# Binder substitutions against a Bacillaceae ankyrin repeat domain-containing protein

Target sequence: MDYLKLLRAENVSGLDEYLETHDVNEEINEQSLLYWAVYENNFAFTQRLIHHGVNINKKDKLGRTALHIACYFGFYDIAELLLQHHAIADDTCFERASKGWDGHYQSEVIDLLREYVQ

Starting minibinder: SMTVKEFEEKLAERLAEVVEKELPGKSKEEREKIKALLKEQVASELDFTGNNPEIASIFYKKRLKKLYAGPEYTGFVNGLVKAIDEVLEEYL

This is the structural model for those sequences.
């Protein structure tokens, strides 16, 4: 079962089957399942992984989290979902949202992050 | 054989050529800004995928199609996608 293929096909029922036999916190190409789902901007996969108890704040080797990715790409709905489930809004989140993938300041994501900062 | 760094550089060059040939109605200043953005995007897509051109190319093409979705951009986005496919083929 190839997770990245399921992700690209947006096959949610396939994801449920995959998670019956795989650790929700496993890594593929050195990135978590959650990281890949967020990188693809797949809300349904992200939500399903969270409901399966994924480690929301898992860092890759470079210290990056799924929320950092959502902030960089300006994926507001995913960033909100992650924050609602206790993703940590840190300085890197703000840095990523300040100059994102399309070269723009992600003002809506910045405002969202401010609501969750301790 | 082509390194990931050579892939990055060659792809940035080919995307810049597409900007010059296929982007409708833009000033020189606007074209330079778009070329700079595309170059930064190539670097970031490689970085976020662990320097994997095959995986990066799959995701980058999807994002470019969304960024340039208007009908006035059809030739431009097709040119960008073609450039990515061609440089990836040379890398593989």
């Amino acid at each position: 079962m190839d997770y990245l293929k399921l992700l690209r096909a947006e096959n949610v029922s396939g994801l449920d089957e995959y998670l019956e036999t795989h650790d929700v916190n496993e890594e593929i190409n050195e990135q978590s399942l959650l990281y890949w789902a967020v990188y693809e901007n797949n809300f349904a996969f992200t939500q399903r992984l969270i409901h399966h108890g994924v480690n929301i704040n898992k860092k890759d080797k470079l210290g990056r989290t799924a929320l950092h990715i959502a902030c960089y790409f300006g994926f507001y709905d995913i960033a909100e979902l992650l924050l609602q489930h206790h993703a940590i809004a840190d300085d890197t989140c703000f840095e990523r949202a300040s100059k994102g993938w399309d070269g723009h300041y992600q003002s809506e994501v910045i405002d969202l992050l401010r609501e969750y900062v301790q | 054989s082509m390194t990931v760094k050579e892939f990055e550089e060659k792809l940035a060059e080919r995307l810049a050529e597409v900007v010059e040939k296929e982007l409708p109605g833009k000033s020189k200043e606007e074209r330079e800004k778009i070329k700079a953005l595309l170059k930064e995007q190539v670097a970031s897509e490689l970085d976020f995928t662990g320097n994997n051109p095959e995986i990066a190319s799959i995701f980058y093409k999807k994002r470019l199609k969304k960024l340039y979705a208007g009908p006035e951009y059809t030739g431009f986005v097709n040119g960008l996608v073609k450039a990515i496919d061609e440089v990836l083929e040379e890398y593989l």

All structures and changes in binding described here came from computation, not measurement.

## 1. F48V/F59W/R63I

The F48V/F59W/R63I variant showed far weaker predicted binding than the start and could not be placed reliably on the target. Binder Phe48 had rested against target Tyr39, Arg64, Ile69 and Tyr72, and binder Phe59 against target Trp36, Tyr39 and Glu40. Binder Arg63 had hydrogen-bonded to target Tyr39. With all three changed, no single substitution could be blamed.

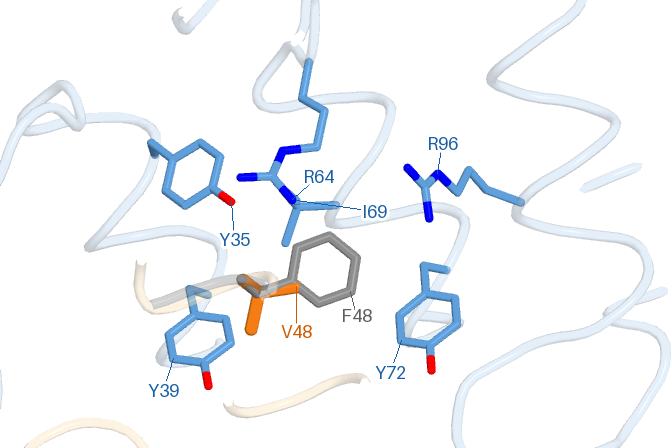
F48V overlaid on the earlier pose near target Tyr39, Arg64 and Tyr72, with the old side chain gray, the new one orange and target residues blue. The close-ups each come from a single predicted structure, whose polar contacts are dashed; the discussion ignores those that don't recur across predictions.

## 2. S44I/E45I/T49I

With S44I/E45I/T49I, the binder's predicted engagement was severely impaired, and no dependable complex emerged. In the binder's second helix, Ser44 had hydrogen-bonded to target Tyr72 and Glu45 to target Tyr39 and Trp101, while Thr49 lay against target Trp36 and Tyr39. Isoleucine side chains cannot hydrogen-bond, which may explain the loss.

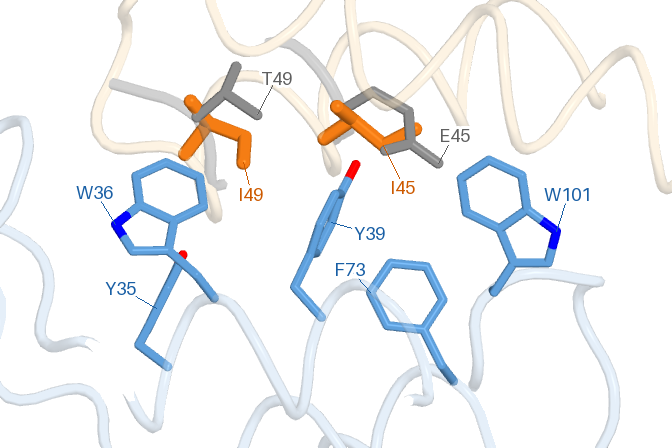
T49I and E45I near target Trp36, Tyr39 and Trp101.

## 3. R63Q

Variant R63Q behaved as a badly compromised binder in the prediction, with its position left uncertain. From the binder's third helix, Arg63 had hydrogen-bonded to target Tyr39, including its backbone, and lain against that ring, Phe73 and Trp101. Glutamine can donate hydrogen bonds too, but perhaps fitted this aromatic cluster poorly.

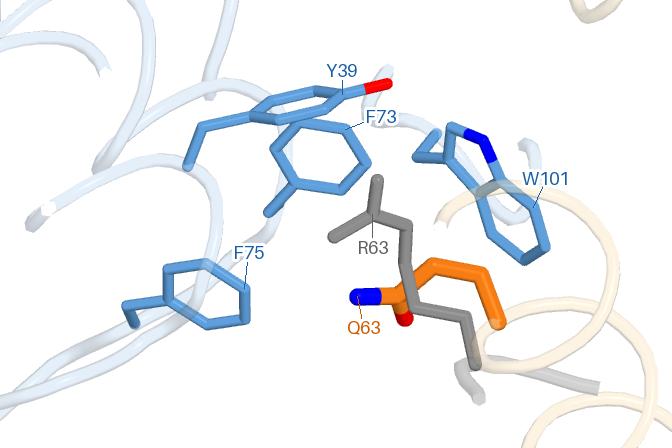
R63Q near target Tyr39, Phe73 and Trp101.

## 4. F59R

All told, the F59R variant was predicted to bind more weakly. Binder Arg59 gave up phenylalanine's contact with target Trp36 and formed a salt bridge with target Glu40, while binder Lys62 lost its own bridge to that residue. The charge pairing was thus only exchanged, and a nonpolar side chain may suit this spot better.

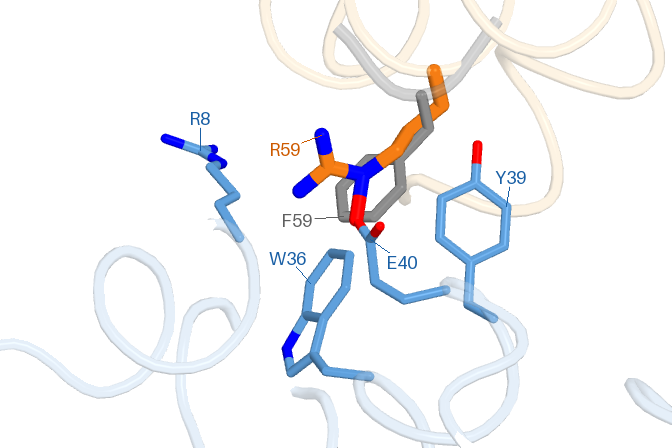
F59R near target Trp36, Tyr39 and Glu40.

## 5. F48H

As for F48H, it left predicted affinity about as it was. Binder His48 kept the backbone hydrogen bond to target Tyr35 and stayed against Tyr39 and Tyr72. It traded contact with target Arg64 and Ile69 for packing against Tyr35 and a hydrogen bond to Arg96, changes that apparently balanced.

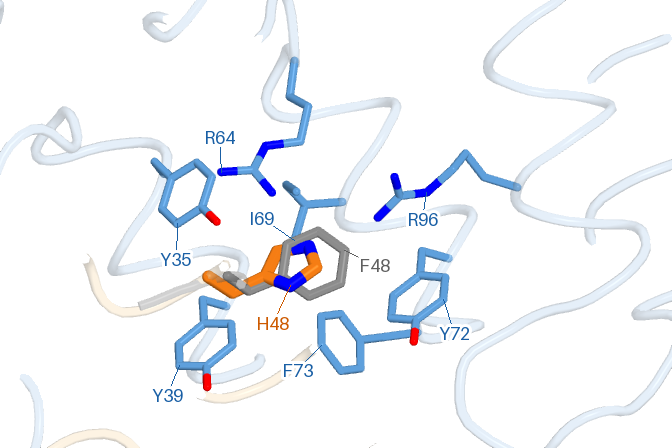
F48H near target Tyr35, Tyr39, Tyr72 and Arg96.

## 6. Q41G

The Q41G variant showed greatly reduced predicted binding and no trustworthy binding mode. Binder Gln41 had leaned on target Trp101 and hydrogen-bonded to its backbone. Glycine removes the side chain and tends to loosen helices, and either effect could have mattered.

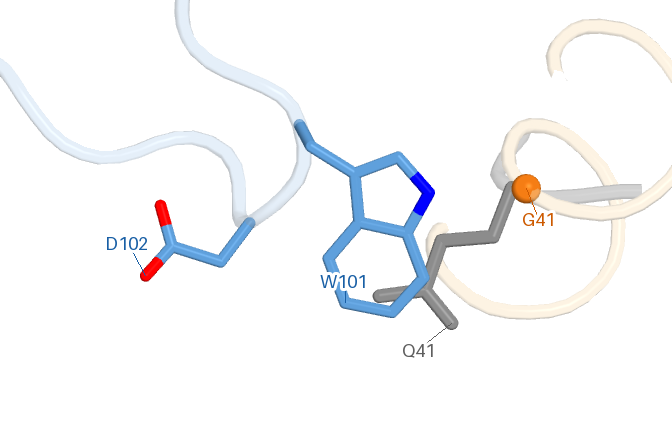
Q41G near target Trp101 and Asp102.

## 7. I58Y/F59V

Once the binder took on I58Y/F59V, its predicted engagement was greatly enhanced, and this design replaced the start as the running best. Binder Tyr58 lay against target Arg8, which isoleucine had only grazed. Binder Val59 left target Trp36 but stayed against Tyr39 and Glu40.

Binder Glu45 also settled against target Tyr39 and Phe73, although binder Lys62 lost its salt bridge and Arg63 some of its hold on Tyr39. Aromatic rings pair well with arginine, and valine may have given the helices room to settle, but neither substitution was tested alone.

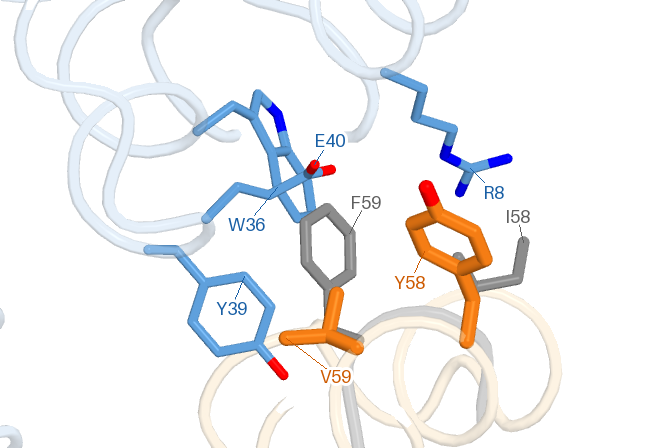
F59V and I58Y near target Arg8, Tyr39 and Glu40.

## 8. R63W

Variant R63W was modelled as a far poorer binder than the running best, without a credible placement. Binder Arg63 had still reached the backbone of target Tyr39 while touching Phe73 and Trp101. Tryptophan was probably too bulky for that space.

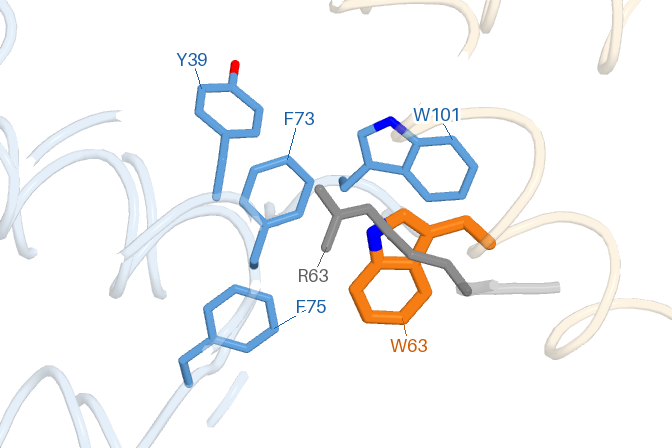
R63W near target Tyr39, Phe73 and Trp101.

## 9. F48D/I55F/A56L

Overall, the F48D/I55F/A56L variant was predicted to bind much more weakly, and its pose was unresolved. Aspartate replaced a binder ring nestled among target Tyr39, Ile69, Tyr72 and Phe73. The other substitutions enlarged binder residues beside target Trp36 and Tyr39. Either buried charge or crowding could have been responsible.

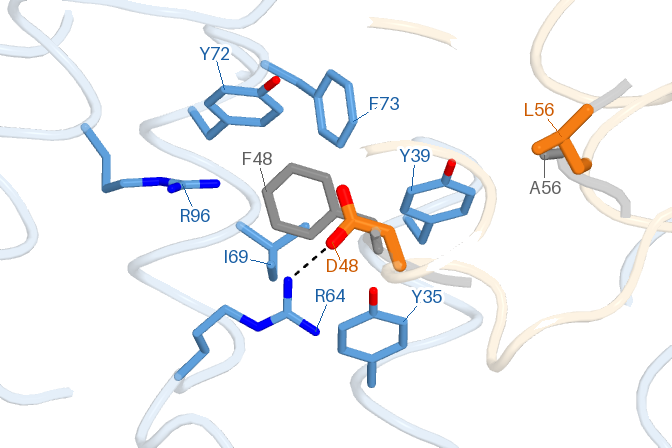
F48D and A56L near target Tyr39, Ile69, Tyr72 and Phe73.

## 10. F48L

The F48L substitution improved predicted affinity and joined the running best. Binder Leu48 kept the backbone hydrogen bond to target Tyr35 and the packing against Tyr39, Arg64, Tyr72 and Phe73. It lost target Ile69, and binder Glu45 lost Phe73, so the contacts did not explain the gain. Leucine may simply have fitted more comfortably.

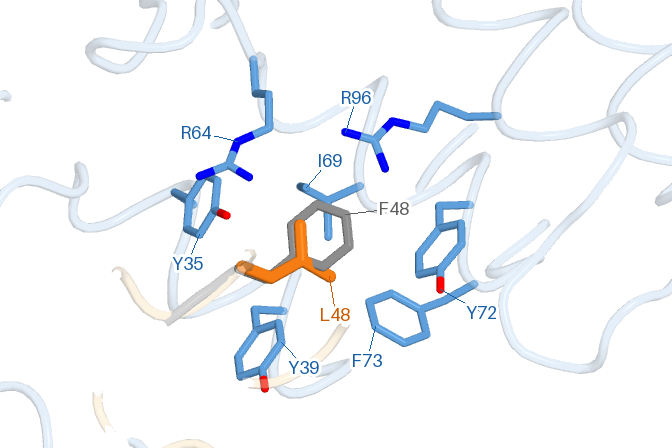
F48L near target Tyr39, Arg64, Tyr72 and Phe73.

## 11. S44Q/L48F/Y58F

The S44Q/L48F/Y58F variant showed sharply reduced predicted binding. Binder Gln44 lost serine's hydrogen bond to target Tyr72 and hardly met the ring. Binder Phe48 regained target Ile69, and Phe58 remained against target Arg8. Undoing F48L probably cost something, and the loss at Tyr72 may have added to it.

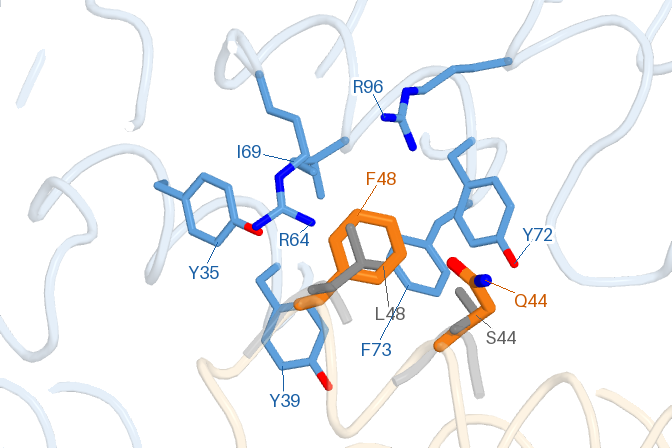
L48F and S44Q near target Tyr39, Ile69 and Tyr72.

## 12. T49S/R63H/L88Y

With T49S/R63H/L88Y, predicted engagement was enhanced, and all three substitutions were carried forward. Binder His63 kept the hydrogen bond to the target Tyr39 backbone and sat against Tyr39, Phe73 and Trp101. Binder Ser49 drew back from target Trp36 and Tyr39, while position 88, in the fourth helix, made no lasting target contact before or after.

New hydrogen bonds linked binder Glu45 to target Tyr39 and binder Lys62 to target Glu40, and binder Glu54 formed a salt bridge with target Arg8. Smaller side chains at 49 and 63 may have allowed a closer approach, though the credit could not be divided.

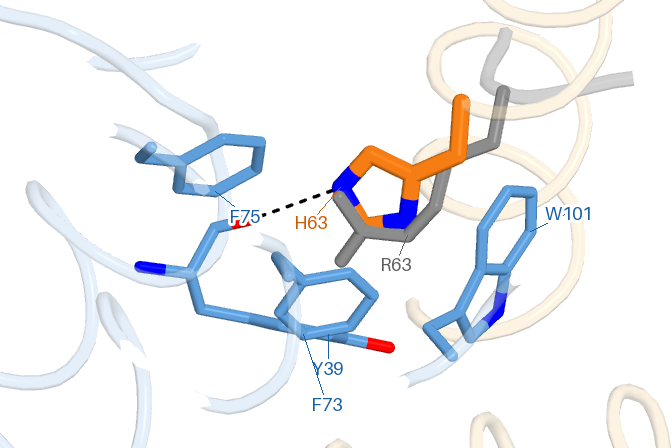
R63H near target Tyr39, Phe73 and Trp101.

## 13. L48I/Y58D/L67W

Variant L48I/Y58D/L67W behaved in the prediction as roughly equivalent to the running best and was not kept. Binder Ile48 added packing against target Tyr35 and Ile69, and binder Trp67 reached target His104. Binder Asp58 formed a salt bridge with target Arg8, but Tyr58's hydrogen bond to the Arg8 backbone vanished, as did the bridge from binder Glu54. Gains and losses seemingly cancelled.

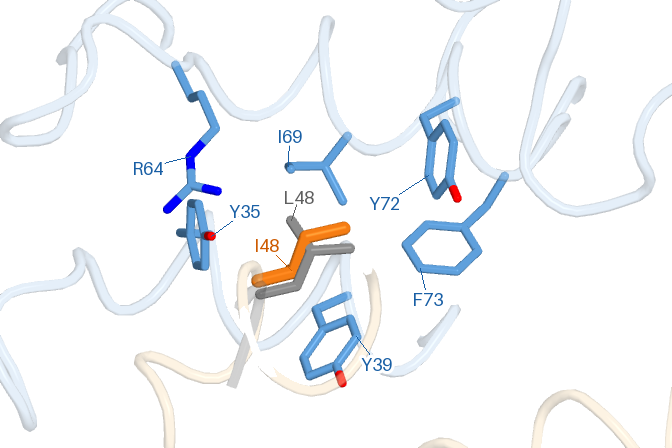
L48I near target Tyr35, Tyr39, Ile69 and Tyr72.

## 14. K66T

All told, the K66T variant was predicted to bind about as before and was set aside. Binder Lys66 had only brushed target Asn41 and Phe75, and threonine made no persistent contact, so there was probably little to lose.

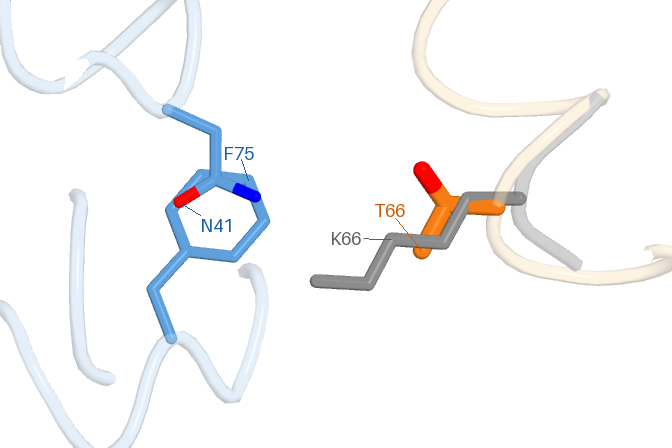
K66T near target Asn41 and Phe75.

## 15. E40K

The E40K substitution left predicted affinity essentially unchanged and was not adopted. Binder Glu40 had formed a salt bridge with target Lys99 at the start, but by now scarcely reached it. Lysine put like charges close together, a repulsion that water may have screened.

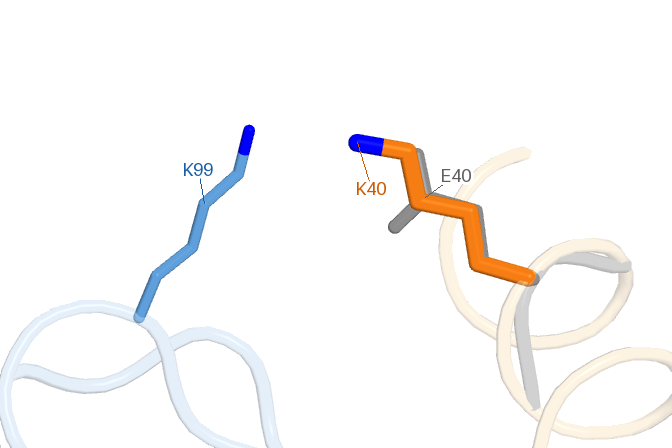
E40K near target Lys99.

## 16. E40W/S49M

The E40W/S49M variant showed far weaker predicted binding, with no convincing complex. Binder Glu40 had only skimmed target Lys99, and binder Ser49 target Trp36 and Tyr39. Both replacements were larger and could have caused crowding, since light contact need not mean spare room.

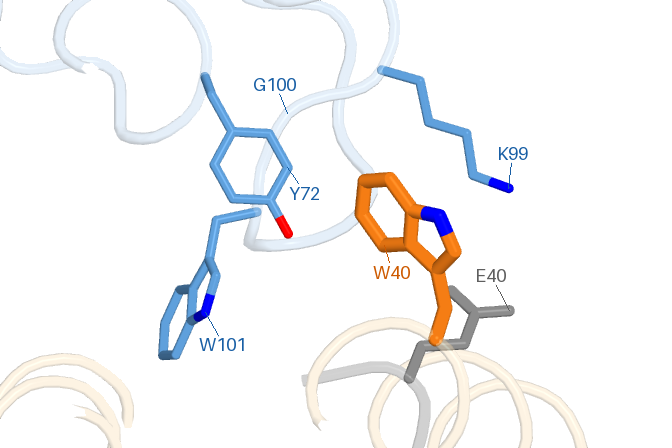
E40W near target Tyr72, Lys99 and Trp101.

## 17. L37W/L64V

When the binder took on L37W/L64V, its predicted engagement was severely impaired. Binder Trp37 kept leucine's contact with target Asp102 and added packing and a hydrogen bond at Trp101, while binder Val64 nearly lost touch with Trp101. Binder His63 also lost its hydrogen bond to target Tyr39, and binder Lys62 its salt bridge to target Glu40. The local gain may have shifted the wider interface.

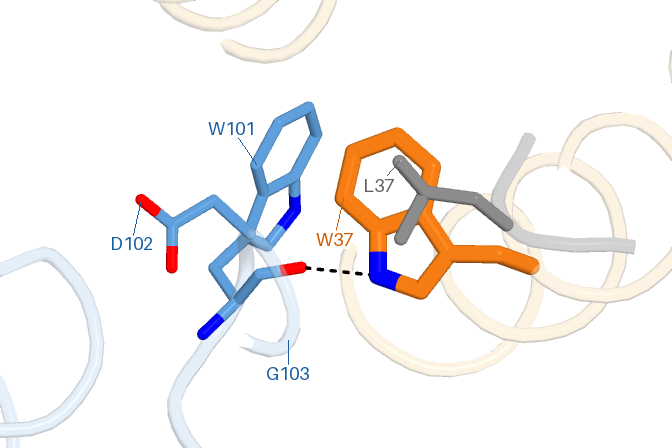
L37W near target Trp101 and Asp102.

## 18. S49V/E54Q

Variant S49V/E54Q was modelled as a much weaker binder. Binder Val49 pressed against target Trp36 and Tyr39, while neutral Gln54 lost the salt bridge to target Arg8. The hydrogen bonds that binder Glu45 and Lys62 had gained in design 12 disappeared too. Added bulk, lost charge or both could account for the decline.

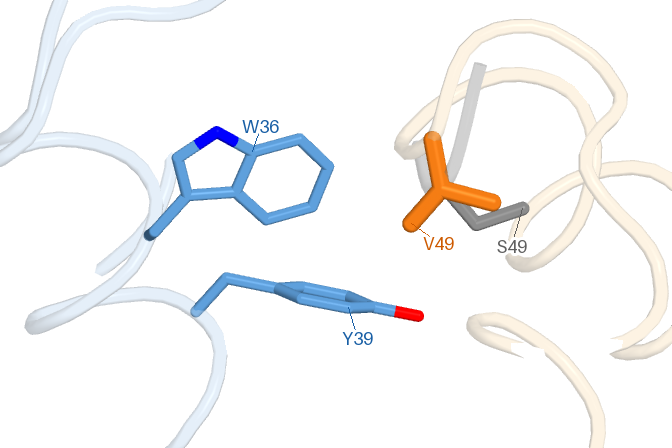
S49V near target Trp36 and Tyr39.

## The best design

Design 12 was the overall best, carrying F48L/T49S/I58Y/F59V/R63H/L88Y. It was predicted to bind far better than the start, with a confidently modelled interface.

Final sequence: SMTVKEFEEKLAERLAEVVEKELPGKSKEEREKIKALLKEQVASELDLSGNNPEIASYVYKKHLKKLYAGPEYTGFVNGLVKAIDEVYEEYL

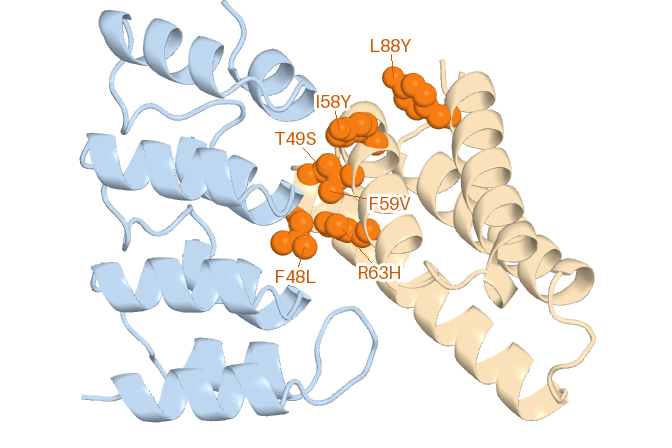
The final complex, with the target pale blue, the binder pale orange and side chains that differ from the start as orange spheres.

## What this target wants from a binder

The predictions favored a close fit of the binder's second and third helices around target Tyr39, Tyr72, Phe73 and Trp101. Leucine did best at binder position 48, although phenylalanine, histidine and, in combination, isoleucine were workable. Position 63 took arginine or histidine, both of which hydrogen-bonded to the target Tyr39 backbone, but neither glutamine nor tryptophan.

The favored design retained binder Gln41, Ser44 and Glu45 for hydrogen bonds to target Trp101, Tyr72 and Tyr39, with binder Tyr60, Leu64 and Leu67 around Trp101. Binder Asp47 paired with target Arg64, and binder Lys62 with target Glu10 and Glu40. Evidence from combined substitutions also favored Tyr58 and Glu54 facing target Arg8, with a small Ser49 and a compact, nonpolar Val59 nearby.

The predictions argued against glycine at binder position 41, arginine at 59 and, less certainly, aspartate at 48 or anything larger than threonine at 49. Single substitutions at binder positions 40 and 66 made little difference. Extra contacts were no guarantee of better predicted binding, especially when established hydrogen bonds and salt bridges were lost along the way.